The target is a putative DNA-binding response regulator from Burkholderia.

Target sequence: MDAREPTPPLRVFLVDHAAPVRDRLTSLLETIVGVAVVGEAEDVPAALAGILETGADVAVIELRLTGGSGLELISALTRAAPRVVKIVLTNLSGAAFRAACSEAGADFFFDKTADVDAACRTVRTLASAHRPSAAE

Starting minibinder sequence: DDDAPLNLRYNPEAGAYILRVEGPDGGRLPLIIAPEDTAEDLRGLIREAWRFLRANFEAEEAEILGRFLASKMTEAWERLQA

All structures and binding effects here are computed, not measured, and could be mistaken.

Is F68P predicted to help or harm the complex? It harms it badly. The binder's Phe68, in helix 2, rests against the target's Leu71, Ala100, Glu103 and Ala104, whereas the proline variant has no reliable bound position. Proline removes the aromatic ring and tends to break helices, and either effect could be responsible. The starting design remains our baseline.

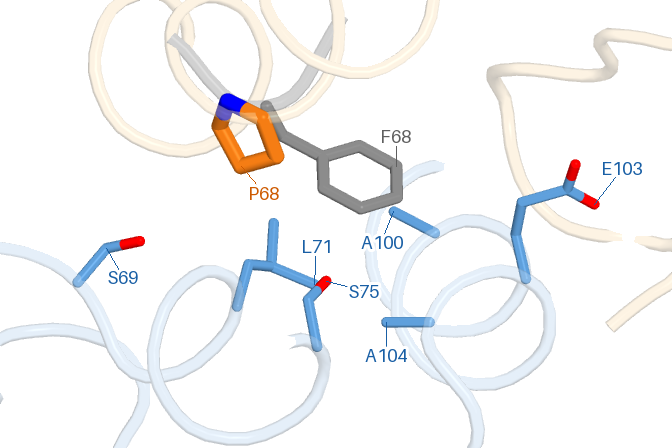
F68P laid onto the earlier pose, with the old side chain gray, the new one orange, and target Ser69, Leu71, Ser75, Ala100, Glu103 and Ala104 blue. In every panel, a dashed line is a polar contact in that particular model; the description keeps to bonds found in a majority of the models.

Can you tell me whether R67F improves affinity? No, predicted affinity drops sharply. The binder's Arg67, in helix 2, forms a salt bridge with target Glu72, while phenylalanine finds no lasting partner. This trial alone cannot separate losing the charge from adding a bulky, oily ring.

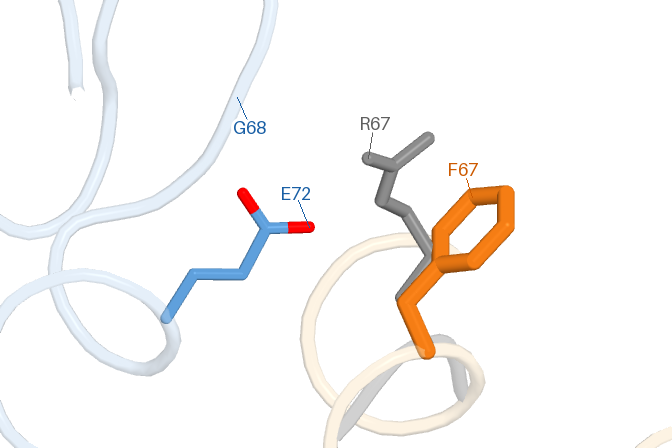
R67F with target Gly68 and Glu72.

Will E60S and F68M together let the binder engage the target more strongly? No, much less strongly, the prediction says. In helix 2, binder Glu60 lies against target Arg64 and pairs with its charge. Serine cannot make that salt bridge, and flexible methionine may be a poor stand-in for the flat ring of binder Phe68. The variant cannot be placed with confidence, and neither replacement can be singled out.

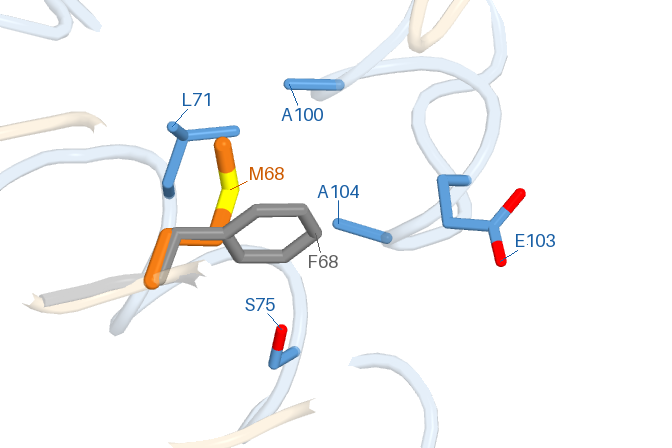
F68M laid onto the earlier pose, with target Leu71, Ser75, Ala100, Glu103 and Ala104.

True or false: relative to the baseline, F68S would favor binding? False; it is predicted to disfavor binding heavily. No dependable pose emerges. Small, polar serine probably cannot cover the target patch around Leu71, Ala100 and Ala104, which suggests that losing the ring is costly even without a proline in the helix.

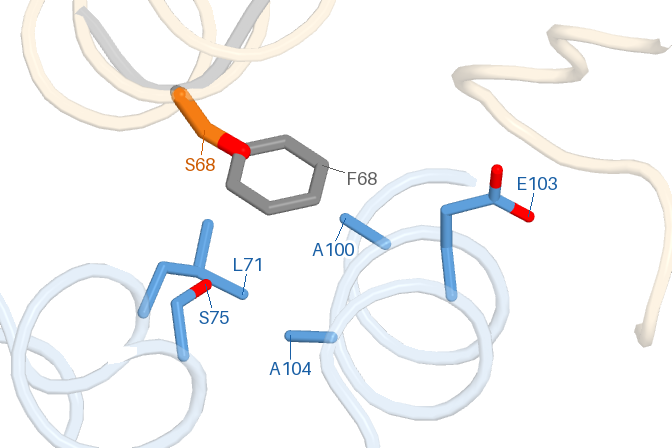
F68S laid onto the earlier pose, with target Leu71, Ser75, Ala100, Glu103 and Ala104.

Does L65V favor binding or disfavor it? It strongly disfavors modelled binding. Binder Leu65, in helix 2, presses on target Phe97; valine touches Ala96 and Ala100 as well. Binder Glu61 gains contact with target Gly94 and hydrogen bonds to the backbone of Ala95 and Ala96. Meanwhile, binder Pro5, Leu6 and Glu60 lose their packing against target Ala95, Ala100 and Arg64, respectively. The shorter side chain seems to shift the interface, and the new contacts apparently do not compensate.

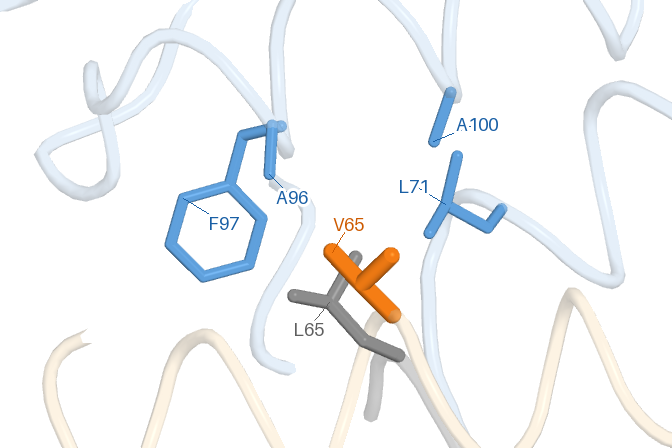
L65V with target Leu71, Ala96, Phe97 and Ala100.

True or false: I64A would cost the binder some of its binding? True, and the predicted loss is large. Binder Ile64 reaches from helix 2 to target Ser69 and Phe97; with alanine, the docking is uncertain. A lone methyl group probably leaves a gap beside the target's ring.

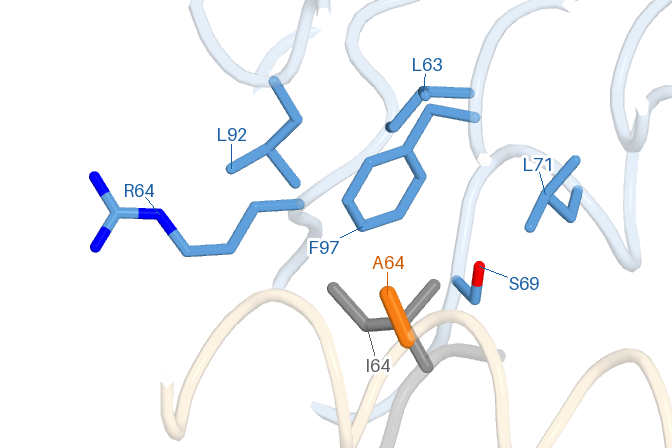
I64A with target Leu63, Arg64, Ser69, Leu71, Leu92 and Phe97.

Is A14E harmful or helpful to the complex? Helpful, by prediction. Position 14 lies in a binder loop, where neither alanine nor glutamate keeps contact with the target, so contacts do not explain the gain. A charged side chain may simply suit the loop. A14E is carried into the baseline.

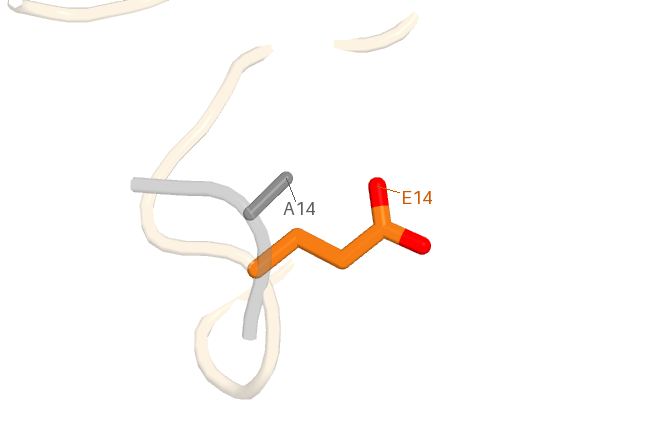
A14E, with no target residue close enough to draw.

Would you say that E61V improves affinity? No, computed affinity falls steeply. Although charged, binder Glu61 in helix 2 leans against target Phe97, and the valine variant has no trustworthy pose. Valine is more hydrophobic, but it is also shorter and less comfortable in a helix, which may matter more.

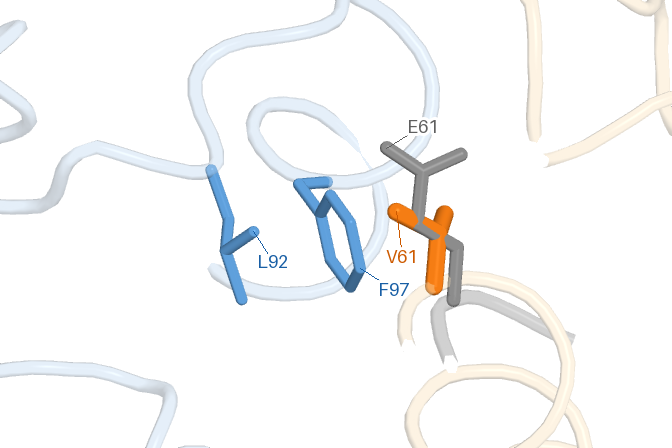
E61V with target Leu92 and Phe97.

Will E61R with L65A let the binder hold the target more tightly? No, the expected hold is far weaker. Binder Glu61 and Leu65 both meet target Phe97, and once they are replaced the bound arrangement is unresolved. The reversed charge, the lost hydrophobic bulk or both could be to blame.

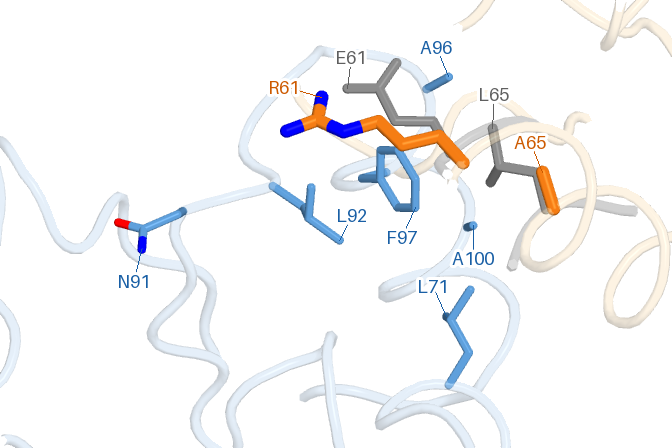
E61R and L65A laid onto the earlier pose, with target Leu71, Asn91, Leu92, Ala96, Phe97 and Ala100.

True or false: R67N would favor binding over the baseline? False; predicted binding is about the same. The salt bridge to target Glu72 disappears, and asparagine makes no stable contact in its place. That bridge therefore looks dispensable, and the trouble with R67F more likely comes from phenylalanine itself. The baseline keeps Arg67.

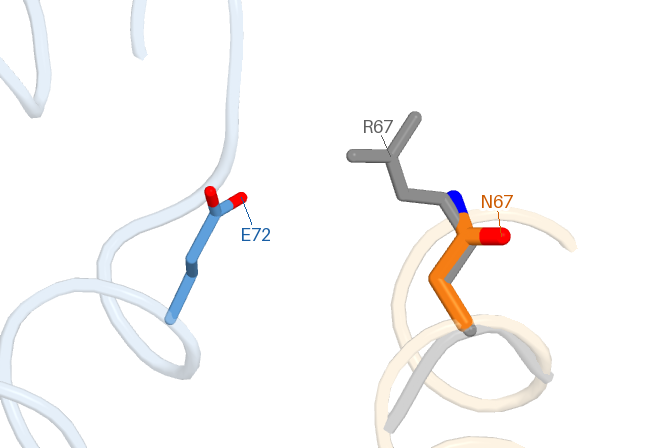
R67N with target Glu72.

Does L65I work for binding or against it? Strongly against it, in the prediction. Isoleucine touches target Phe97 just as binder Leu65 does, so the contacts offer no explanation. Like valine, however, it branches next to the backbone, which may unsettle the helix or spoil the fit.

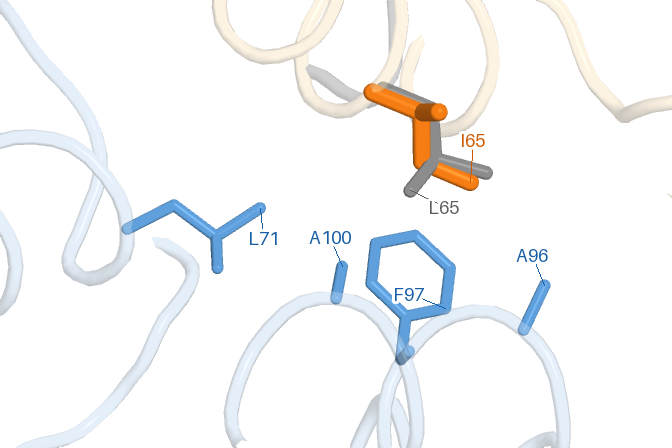
L65I with target Leu71, Ala96, Phe97 and Ala100.

True or false: L65W would give up some binding? True, a great deal of computed binding is lost. Where binder Leu65 fits against target Phe97, tryptophan yields no settled pose and is probably too bulky. Taken with valine and isoleucine, it suggests that this position depends on leucine's shape as well as its hydrophobicity.

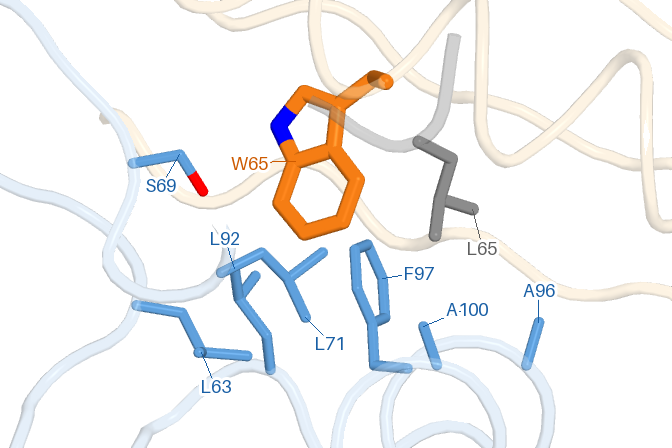
L65W with target Leu63, Ser69, Leu71, Leu92, Ala96, Phe97 and Ala100.

Are L6I and F57K together helpful or harmful? They are predicted to be very harmful. Binder Leu6, in strand 1, touches target Ala100, and binder Phe57, in a loop, covers target Ala96. The variant's placement is unreliable. Lysine may be unwelcome against a nonpolar alanine, or isoleucine may fit poorly; this trial cannot tell us which.

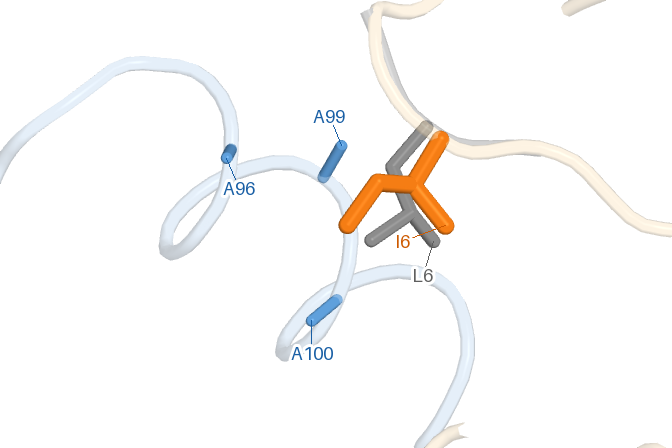
L6I with target Ala96, Ala99 and Ala100.

Can anyone tell me whether E61Y raises affinity? No, modelled affinity is much lower. Binder Glu61's contact with target Phe97 gives way to an uncertain pose, with no evidence of useful ring stacking. Since valine also fares poorly, glutamate's charge or its slender, flexible shape may be what counts.

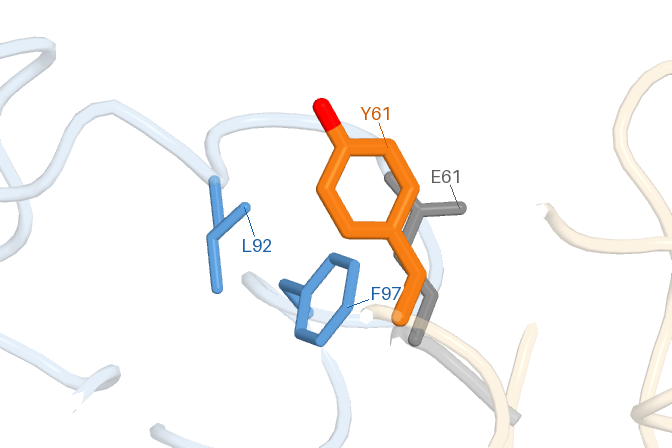
E61Y with target Leu92 and Phe97.

Will P5A and A70S let the binder engage the target more strongly? Yes, more strongly, according to the prediction. In a binder loop, Pro5 touches target Ala95 and Ala99, while alanine touches Ala95 and Ala96. Binder position 70, in helix 2, has no persistent target contact before or after. A more flexible loop may settle better against the target helix, but neither replacement is tested alone. Both join the baseline.

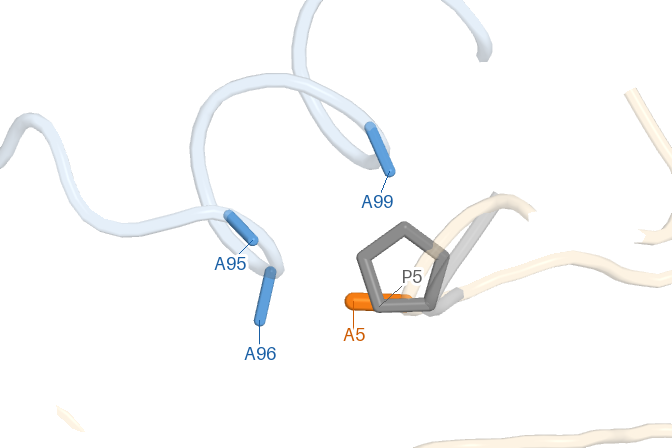
P5A with target Ala95, Ala96 and Ala99.

True or false: against this new baseline, L65V with F68L would favor binding? False; computed binding is far poorer. Binder Leu65 meets target Phe97 and binder Phe68 covers the patch around target Leu71, but the smaller pair gives no convincing pose. Staying hydrophobic appears insufficient. Because L65V is damaging alone, we cannot judge F68L separately.

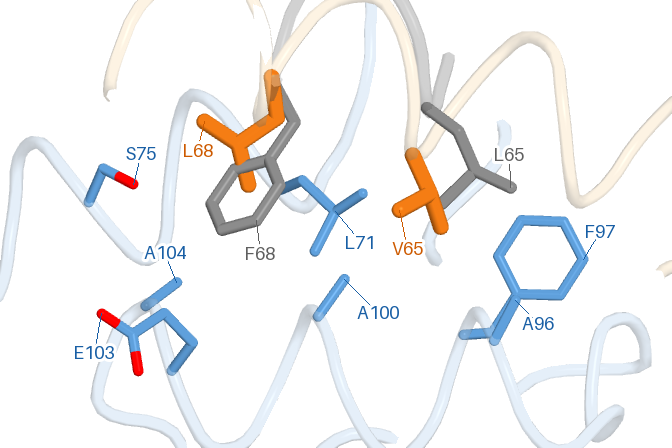
L65V and F68L with target Leu71, Ser75, Ala96, Phe97, Ala100, Glu103 and Ala104.

Does I64T with R67K favor binding or disfavor it? The pair greatly disfavors predicted binding. In this baseline, binder Ile64 contacts target Ser69, Leu71 and Phe97, and binder Arg67 pairs with target Glu72; the variant cannot be docked reliably. Lysine keeps the charge, so the smaller, more polar threonine is the likelier cause. That agrees with I64A, though it remains an inference.

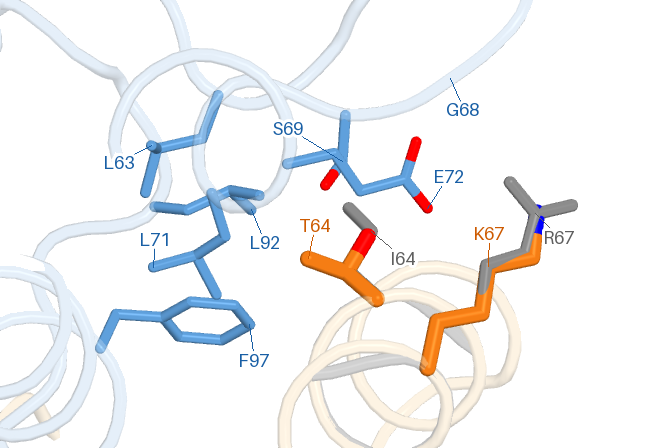
I64T and R67K laid onto the earlier pose, with target Leu63, Gly68, Ser69, Leu71, Glu72, Leu92 and Phe97.

True or false: P30K would cost the binder some of its binding? False; it gains predicted binding. Neither proline nor lysine at this position in binder strand 3 stays in touch with the target, leaving the gain unexplained by contacts. Lysine restores a backbone hydrogen-bond donor, which might steady the strand. P30K enters the baseline.

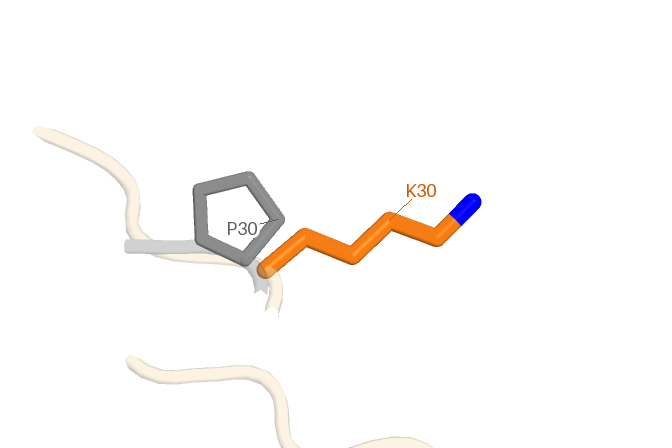
P30K, with no target residue close enough to draw.

The best design overall thus carries P5A, A14E, P30K and A70S. It is predicted to bind far better than the starting design, and its interface is modelled with confidence.

Final sequence: DDDAALNLRYNPEEGAYILRVEGPDGGRLKLIIAPEDTAEDLRGLIREAWRFLRANFEAEEAEILGRFLSSKMTEAWERLQA

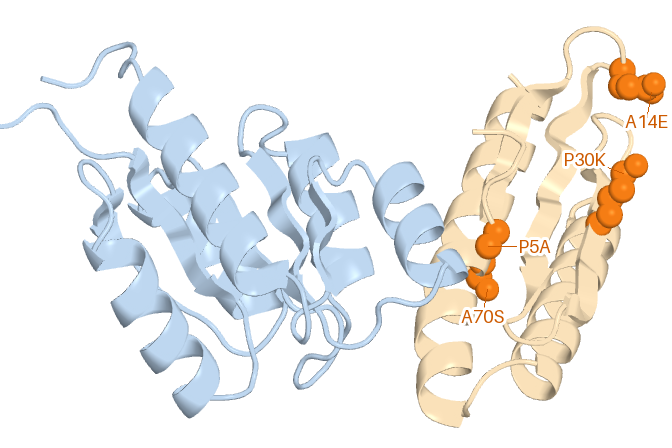
The whole final complex, with the target pale blue, the binder pale orange and the side chains that differ from the start as orange spheres.

So what does this target want from a binder? The predictions favor a helix that fits closely over the target's Phe97 and the neighboring patch of Leu71, Ala100 and Ala104. On the binder, that means a substantial aliphatic side chain in Ile64, the particular shape of Leu65 and the aromatic ring of Phe68, with glutamate preferred at position 61.

Around this core, binder Ala5, Leu6 and Phe57 offer nonpolar surfaces to target Ala95, Ala96 and Ala100, while binder Arg9 and Glu60 form salt bridges with target Glu103 and Arg64, though their individual contributions are untested. Binder position 67 accepts polar asparagine about as well as arginine, but not phenylalanine.

The predictions argue against shrinking binder Ile64, reshaping Leu65, putting proline or serine at position 68, or trading Glu61 for valine or tyrosine. They favor leaving that core intact and making replacements at the edge of the interface or away from it.